Target, a transposase from Limosilactobacillus fermentum: RFHIVSMLTQAFNQVRVAVMKQFDPNTREYRALKNSWRLYLLKSTSLNYTKEYYDRHLRQKVTMAERVGIGLDLDPQLAAGYELLQGAMTAL

Starting antibody Fv: VH: QVQLQESGPGLVKPSETLSLTCAVSGYSINSPESWGWIRQPPGKGLEWIGSILNSGKTNYNPSLKSRVTISVDTSKNQFSLKLSSVTAADTAVYYCAGGDIVLRRRVNWGQGTLVTVSS VL: QSVLTQPPSVSAAPGQKVTISCSGSSSNMDGDRVSWYQQLPGTAPKRLIYDASRRASGIPDRFSGSKSGTSATLGITGLQTGDEADYYCGTRDSSNRWVFGGGTKLEIK

Folding the sequences together gives this model.
């Protein structure tokens, strides 16, 4: 059984937690990376791009895609890890 | 670096179809983005024409909807605009833009291309 | 005629502060999806601010944005002659359509 997606998921989560810990727990940035973290692990094609909801941790109205994007904006290596994970999930 | 470049005829006759292509380089158009067309008549403001997701789902300005088609060619890493039945009122600078919804550090506009509708 | 209302022009001296307003409605400014663009003469629009208050990459902190209710504001401090341009606000409405303001000409006098 080949688990490259599992390896990239684990690596991505390690970066996410490391970046999250650079922020004060009472900040919007920390909450963006802490809460709803499973959204970052979905195929990007499974994200909703048009339906809005109010995210109580960010205190703003977002779509699911925007919610992921807000977190990825916080660190270039996190965004790069997301791209690698998405590539692996698409190819497999 | 992500770059967008508009191309197409700069002169279109009335009643014909305006056809433009936006070439995307440094980034895959298959990424989960919103790709759009915006125009600006000389000396006037910005008007959104329409947008397309990489899924093929489109959204058009209601005032133009009957005349607009936006499509993606993933094999060429391009998206396009067709605006039918043009008049002098369609004379404008046409911009393509990438709306990076998920990887938002890459929101760019093209440089724009003037299209003149004239006999 | 624009769905988003901006003043046609504002002016200030170098080194001063200016604000540019953008007024919308509950259908196009209910969320925080306000962007601000600078358009220098003869050039394409350049994104300054997104999500109402976030600066785009490479934008200096003298550019700021805020939103209250259905009104958004672009603030520019330490005005320089190179800031003379047209400024547009833009949103996505409740139908995910892109909507722009009519633009504001900033004159540095």

The site is mostly helical. It combines nonpolar surfaces at target Y49, A65, V68 and Y82 with the acidic target residues E52, E66, D73 and E83. Antibody residues are labelled VH or VL, and numbering runs sequentially along each chain. Every structure and outcome described here comes from computational prediction, and none has been measured. Each variant is compared with the parent sequence, meaning the best design so far.

## Variant 1

Problem: What does VH I101V + VH L103Y + VL D32N + VL R33T do to the starting design?

Solution: It is expected to reduce affinity greatly. In CDR-H3, VH I101 originally rests against target Y49 and A65, and VH L103 against target E83. In CDR-L1, VL R33 forms salt bridges with target E52 and E66, which neutral threonine cannot make. That loss may matter, but the variant has no reliable pose to inspect.

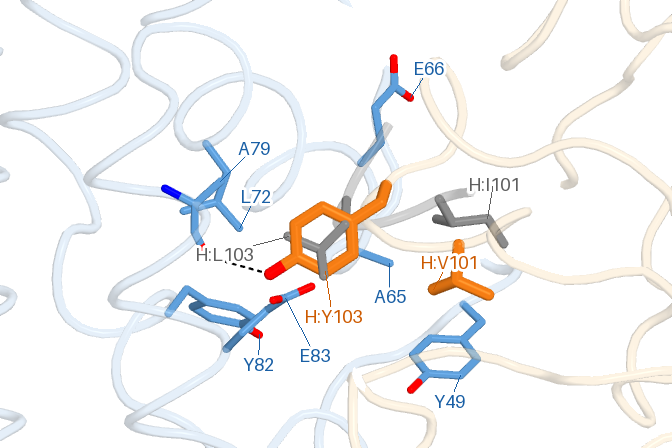
VH I101V + VH L103Y near target Y49, A65 and E83, with old side chains gray, new ones orange and target residues blue. Each close-up shows one of several predicted models, with close polar atoms joined by dashes; the text counts only contacts that most of the models share.

## Variant 2

Problem: How does VH L103I + VH R105K + VL R54K + VL N96D fare?

Solution: Reduced affinity is expected. The mutations alter the branching of VH L103 beside target E83, exchange arginines for lysines, and put a charge where VL N96 meets target T50. Although these are fairly conservative changes, the complex becomes uncertain, and the cause is unresolved.

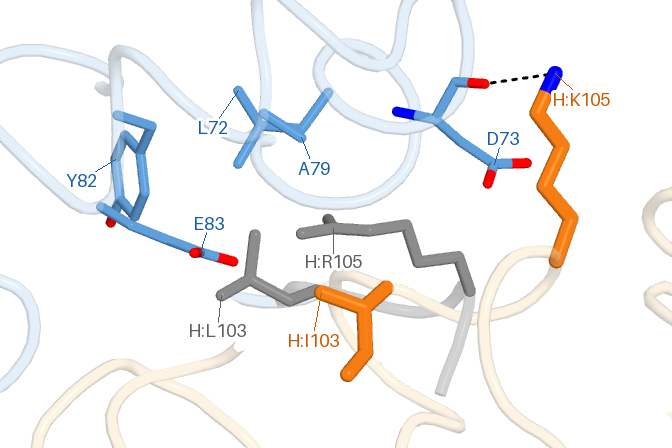
VH R105K + VH L103I near target D73, A79 and E83.

## Variant 3

Problem: What follows from VH P32L + VH R104S + VL D30G + VL R33G?

Solution: Expect a large reduction in affinity. In the parent sequence, VH P32 touches target S44 and VH R104 touches target G69, while VL D30 pairs with target K61 and VL R33 with target E52 and E66. The glycines remove both charges and may loosen CDR-L1, although no dependable pose shows this.

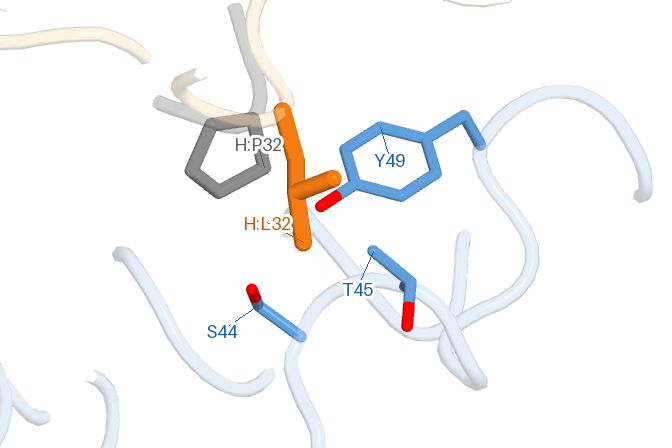
VH P32L, overlaid on the parent pose, near target S44, T45 and Y49.

## Variant 4

Problem: How does VH I29K + VL R33K compare with the parent sequence?

Solution: It is expected to enhance affinity greatly, and both mutations are carried forward. VL K33 keeps the salt bridge to target E52 but gives up arginine's contacts with target E66. VH K29, in CDR-H1, makes no steady target contact, just like the isoleucine it replaces. Elsewhere, VH P32 gains target T45 and VH V102 gains target V68, while VH I101 loses target A65. The loops may settle more favorably, but neither mutation can be credited alone.

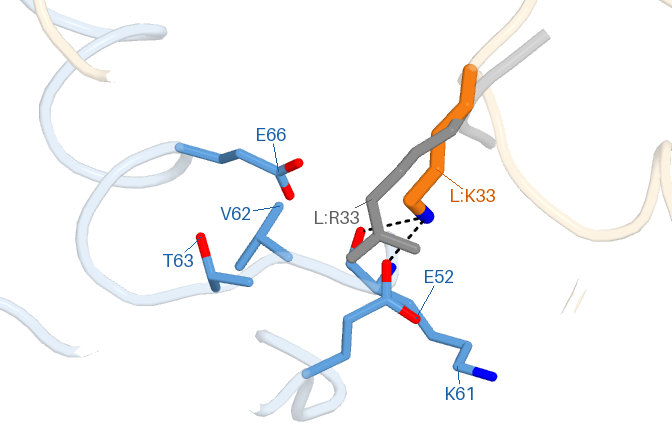
VL R33K near target E52, K61 and E66.

## Variant 5

Problem: What is the effect of VH N30S + VH N54D + VH R105N + VH R106G?

Solution: Predicted affinity falls sharply, and the antibody cannot be placed reliably. Beforehand, VH N30 touches target T90, VH N54 hydrogen-bonds to target Y49, VH R105 to the backbone of target D73, and VH R106 pairs with target E83. Removing arginines while adding an aspartate plausibly suits this acidic surface poorly.

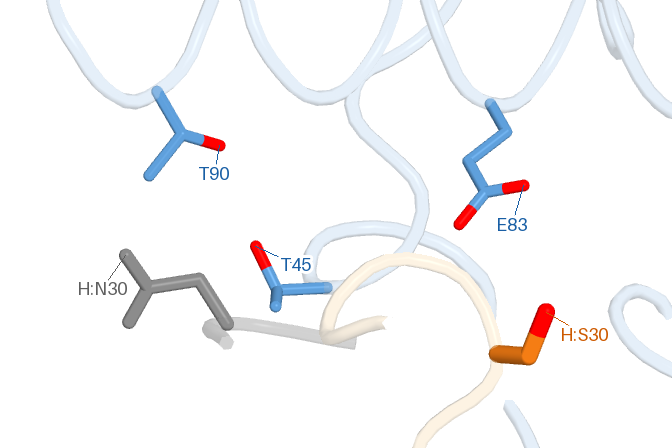
VH N30S, overlaid on the parent pose, near target T45, E83 and T90.

## Variant 6

Problem: Where does VH N30P + VH R105V + VL D32E + VL R54Y lead?

Solution: This set is expected to reduce affinity markedly. Both VL positions only graze the target in the parent sequence. Proline may strain CDR-H1 near target T90, and a valine side chain cannot reproduce the hydrogen bond from VH R105 to the target D73 backbone. Without a trustworthy pose, both explanations are tentative.

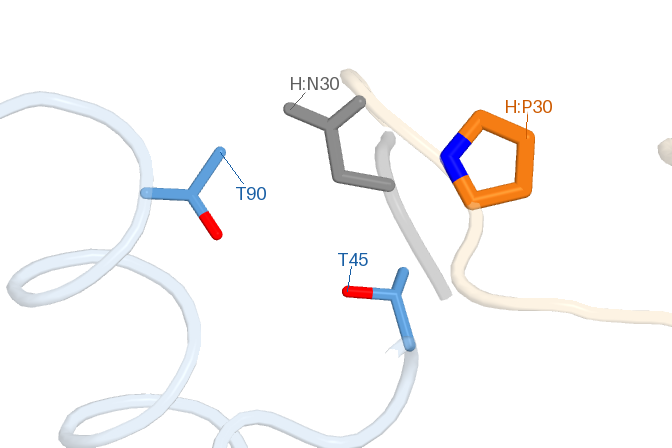
VH N30P, overlaid on the parent pose, near target T45 and T90.

## Variant 7

Problem: What happens with VH S55T + VL D32E + VL K33L?

Solution: It is expected to reduce affinity. VL L33 lies against target E66 instead of pairing with target E52, VL E32 contacts target Q60 more fully, and VH T55 loses a faint touch on target Y49. The VH N54 hydrogen bond to target Y49 also disappears, as does VH packing against target E83 and T90. The new contacts apparently fail to compensate.

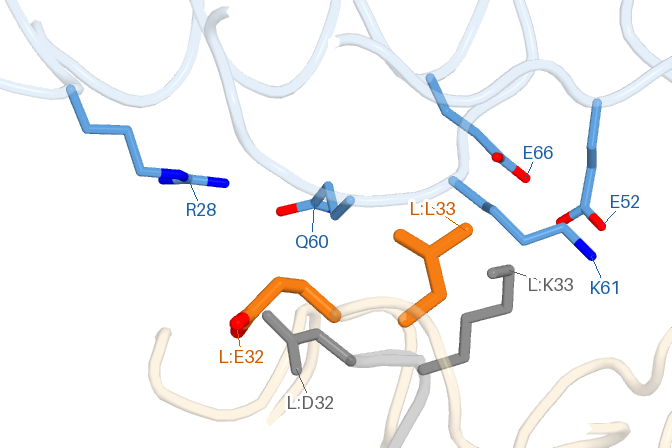
VL K33L + VL D32E near target E52, Q60 and E66.

## Variant 8

Problem: What do you predict for VH N54F + VL Y50K + VL R92T?

Solution: Affinity is expected to stay about the same, and the parent sequence is retained. VH F54 trades a hydrogen bond with target Y49 for packing. In the framework, VL K50 replaces a hydrogen bond to target D73 with a salt bridge, while VL T92, in CDR-L3, loses the salt bridge to target E66. Gains and losses may cancel.

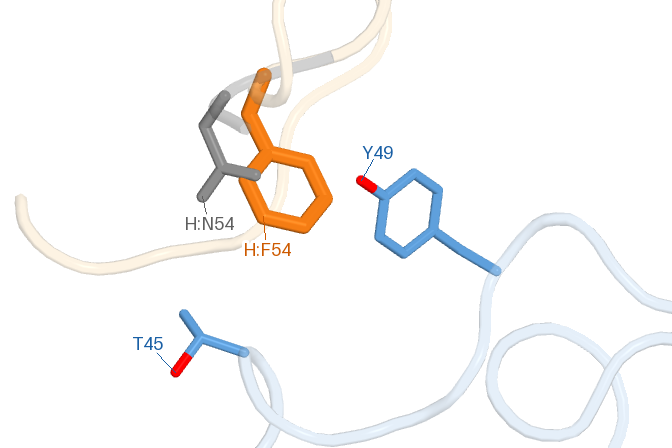
VH N54F near target T45 and Y49.

## Variant 9

Problem: How does VH L53I + VL K33L perform?

Solution: A large reduction in affinity is expected. In CDR-H2, VH I53 still rests against target Y49. VL L33, however, loses the salt bridge to target E52 and only skims target Q60, K61 and E66. Leucine seems ill suited to this polar patch, though the altered branching at VH 53 could also contribute.

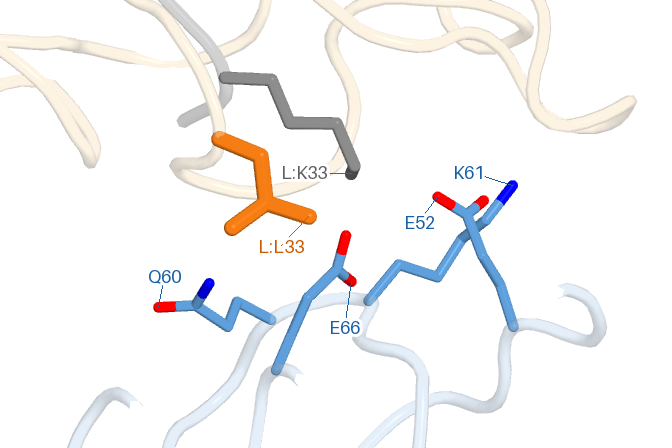
VL K33L near target E52, Q60, K61 and E66.

## Variant 10

Problem: What results from VH S28Y + VH L103S + VL R92Q?

Solution: The combination is expected to reduce affinity greatly, and its pose is uncertain. Serine is probably too small to replace VH L103 against target A79, Y82 and E83. Glutamine cannot keep the VL R92 salt bridge to target E66, although variant 8 loses that bridge at no net cost.

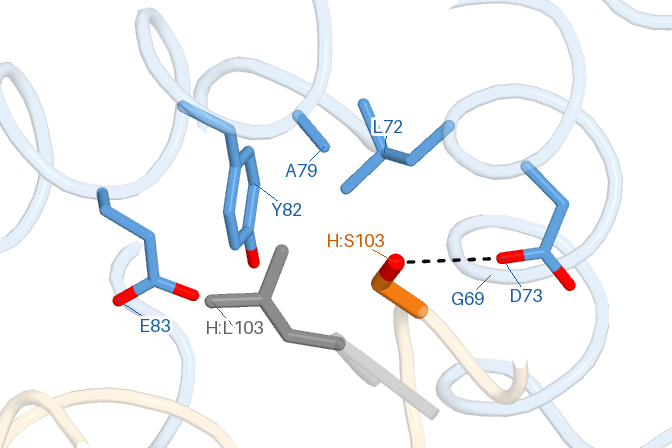
VH L103S near target A79, Y82 and E83.

## Variant 11

Problem: How does the design respond to VH N30H + VH P32S + VH L103K + VH R106L?

Solution: Expected affinity drops steeply. In the parent sequence, VH P32 nestles against target S44, T45 and Y49, VH L103 covers target A79, Y82 and E83, and VH R106 pairs with that glutamate. Each replacement changes the chemistry behind these contacts, but no credible pose emerges to show which matters.

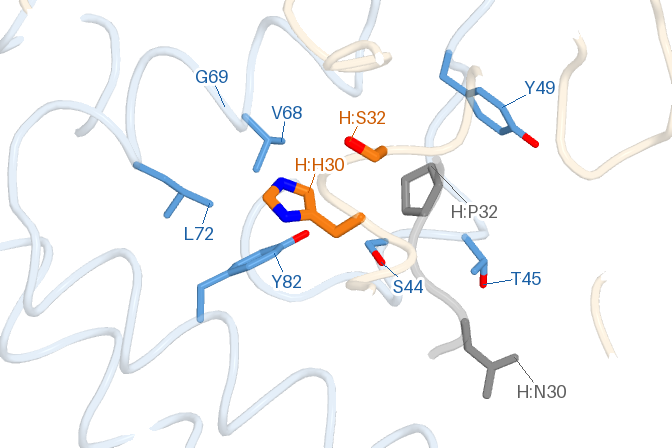
VH N30H + VH P32S, overlaid on the parent pose, near target S44, T45 and Y49.

## Variant 12

Problem: What is the outlook for VH S28K + VH S31N + VH P32Y + VL K33N?

Solution: These mutations are expected to reduce affinity severely. Tyrosine may crowd the place where compact VH P32 meets target S44, T45 and Y49, and asparagine lacks the charge that pairs VL K33 with target E52. The new complex is too uncertain to confirm either idea.

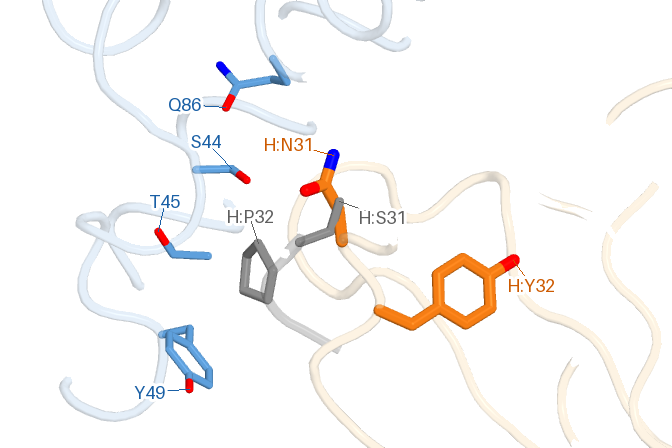
VH P32Y + VH S31N, overlaid on the parent pose, near target S44, T45, Y49 and Q86.

## Variant 13

Problem: What does VH G99Q + VH R105N + VL D32H do?

Solution: It is expected to reduce affinity. None of the new side chains holds a steady target contact. The VH R105 hydrogen bond to the target D73 backbone is lost, and VH L53 and VH N54 release target Y49. A new salt bridge from VL R54 to target D73 seems insufficient to offset this.

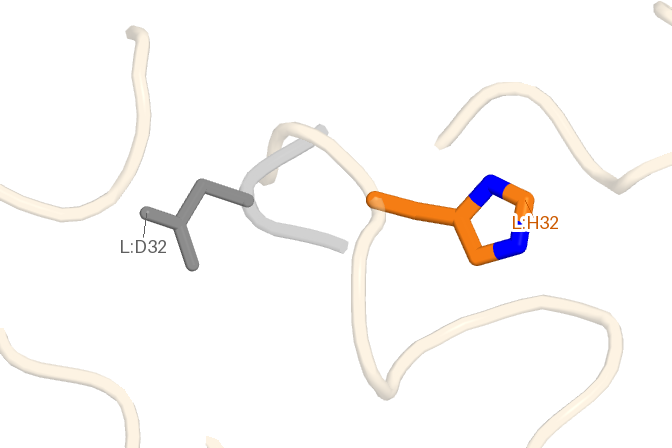
VL D32H, with the parent antibody overlaid on the new pose and no target residue close enough to draw.

## Variant 14

Problem: How does VH S31I + VH K57S + VL M29L turn out?

Solution: Enhanced affinity is expected, and this becomes the parent sequence. Whereas VH S31 only brushes target S44 and T45, isoleucine packs against target S44, Y82 and Q86. Neither VH S57 nor VL L29 contacts the target steadily. CDR-H1 also gains packing against target E83 and G87, although VH N54 loses its hydrogen bond to target Y49 and VL D30 approaches the like charge of target E52. The larger nonpolar side chain at VH 31 is a plausible cause, but it is not tested alone.

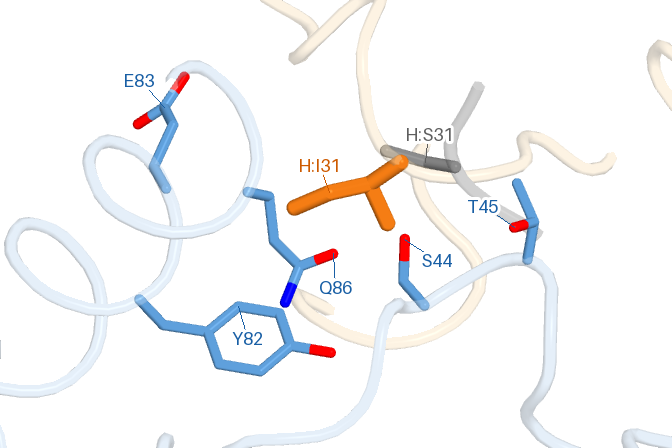
VH S31I near target S44, Y82 and Q86.

## Variant 15

Problem: What should you expect from VH V102S + VH R105F?

Solution: The pair is expected to reduce affinity greatly, leaving no reliable pose. VH V102 sits among target A65, V68 and Y82, a nonpolar patch that probably suits serine poorly. VH R105 only grazes target D73 at this stage, but losing its charge may matter too.

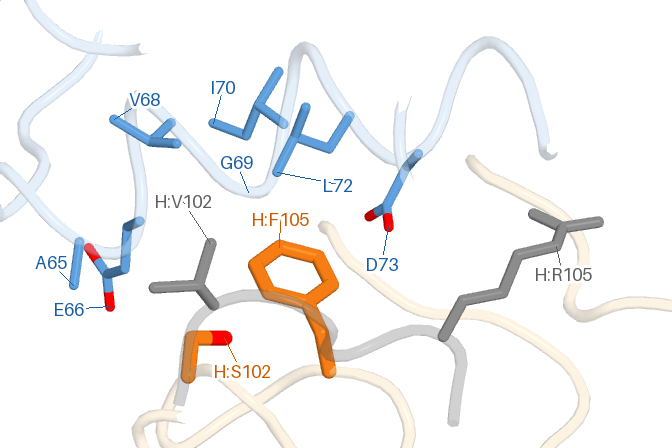
VH V102S + VH R105F, overlaid on the parent pose, near target A65, V68 and D73.

## Variant 16

Problem: What comes of VH N30S + VH S34V + VH W35F + VH S55G?

Solution: It is expected to enhance affinity, and all four mutations are kept. VH S30 preserves a backbone hydrogen bond to target S44 and packing against target Q86, while shedding target G87 and T90. The other positions have no steady target contact before or after, so the contacts do not explain the gain. VH N30S also occurs in the much poorer variant 5, a reminder that a group's outcome is no verdict on each member.

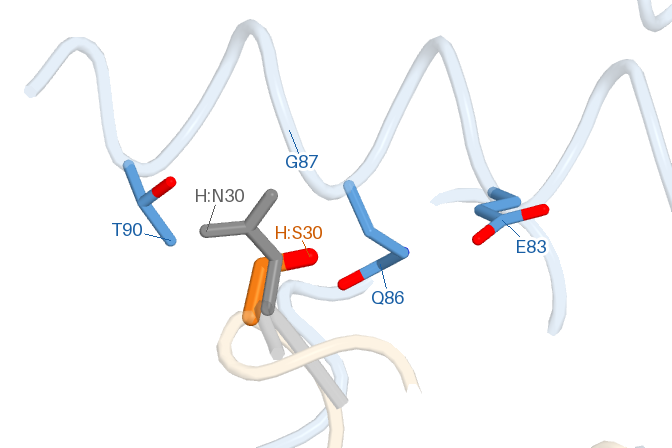
VH N30S near target Q86, G87 and T90.

## Variant 17

Problem: How does VH I101N + VH R105Y + VL D32N + VL Y50P compare?

Solution: Affinity is expected to be much reduced. VH 101 moves from packing against target Y49 to hydrogen-bonding with target D73, while VH 105 moves from target D73 to the target Y49 backbone, suggesting that CDR-H3 is repositioned. VL P50 loses tyrosine's contacts with target D73, VH V102 leaves target V68, and VH R106 no longer pairs with target E83. New contacts, including a hydrogen bond from VL N32 to target R28, apparently cannot compensate.

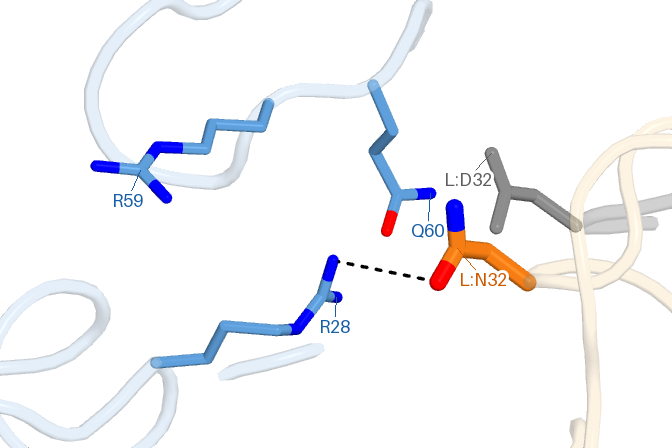
VL D32N near target R28, R59 and Q60.

## The resulting design

The best design is variant 16, which is expected to enhance affinity greatly over the start: VH: QVQLQESGPGLVKPSETLSLTCAVSGYSKSIPEVFGWIRQPPGKGLEWIGSILNGGSTNYNPSLKSRVTISVDTSKNQFSLKLSSVTAADTAVYYCAGGDIVLRRRVNWGQGTLVTVSS VL: QSVLTQPPSVSAAPGQKVTISCSGSSSNLDGDKVSWYQQLPGTAPKRLIYDASRRASGIPDRFSGSKSGTSATLGITGLQTGDEADYYCGTRDSSNRWVFGGGTKLEIK

It carries VH I29K + VH N30S + VH S31I + VH S34V + VH W35F + VH S55G + VH K57S + VL M29L + VL R33K.

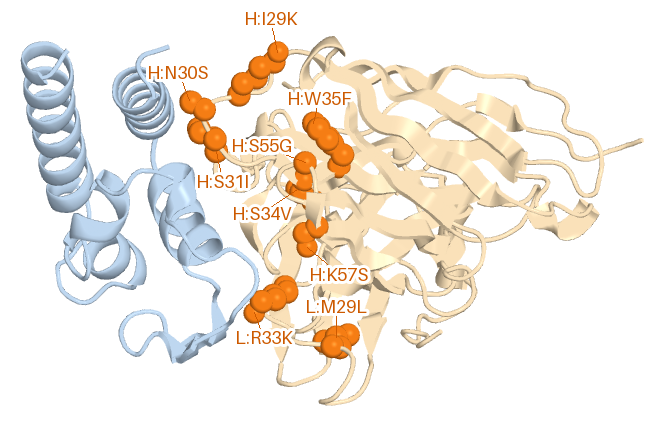
The final complex, with the target pale blue, the antibody pale orange and side chains that differ from the start as orange spheres.

## What this target wants

The predictions favor a nonpolar core supplied by VH. VH I31 meets target Y82 and Q86, and compact VH P32 fits against target S44, T45 and Y49. Aliphatic VH L53 and VH I101 also contact target Y49, while VH V102 covers target A65, V68 and Y82, and VH L103 lies against target A79 and E83.

Around that core, they favor positive side chains facing the target's acids: VL K33 at target E52, VL R92 at target E52 and E66, VH R104 and VH R105 at target D73, and VH R106 at target E83. VL Y50 adds a hydrogen bond to target D73.

They disfavor neutral residues at VL 33, polar residues at VH 101 to 103, and replacement of VH P32 or VH R105. Every variant combines mutations, so these preferences are inferences from patterns rather than isolated effects.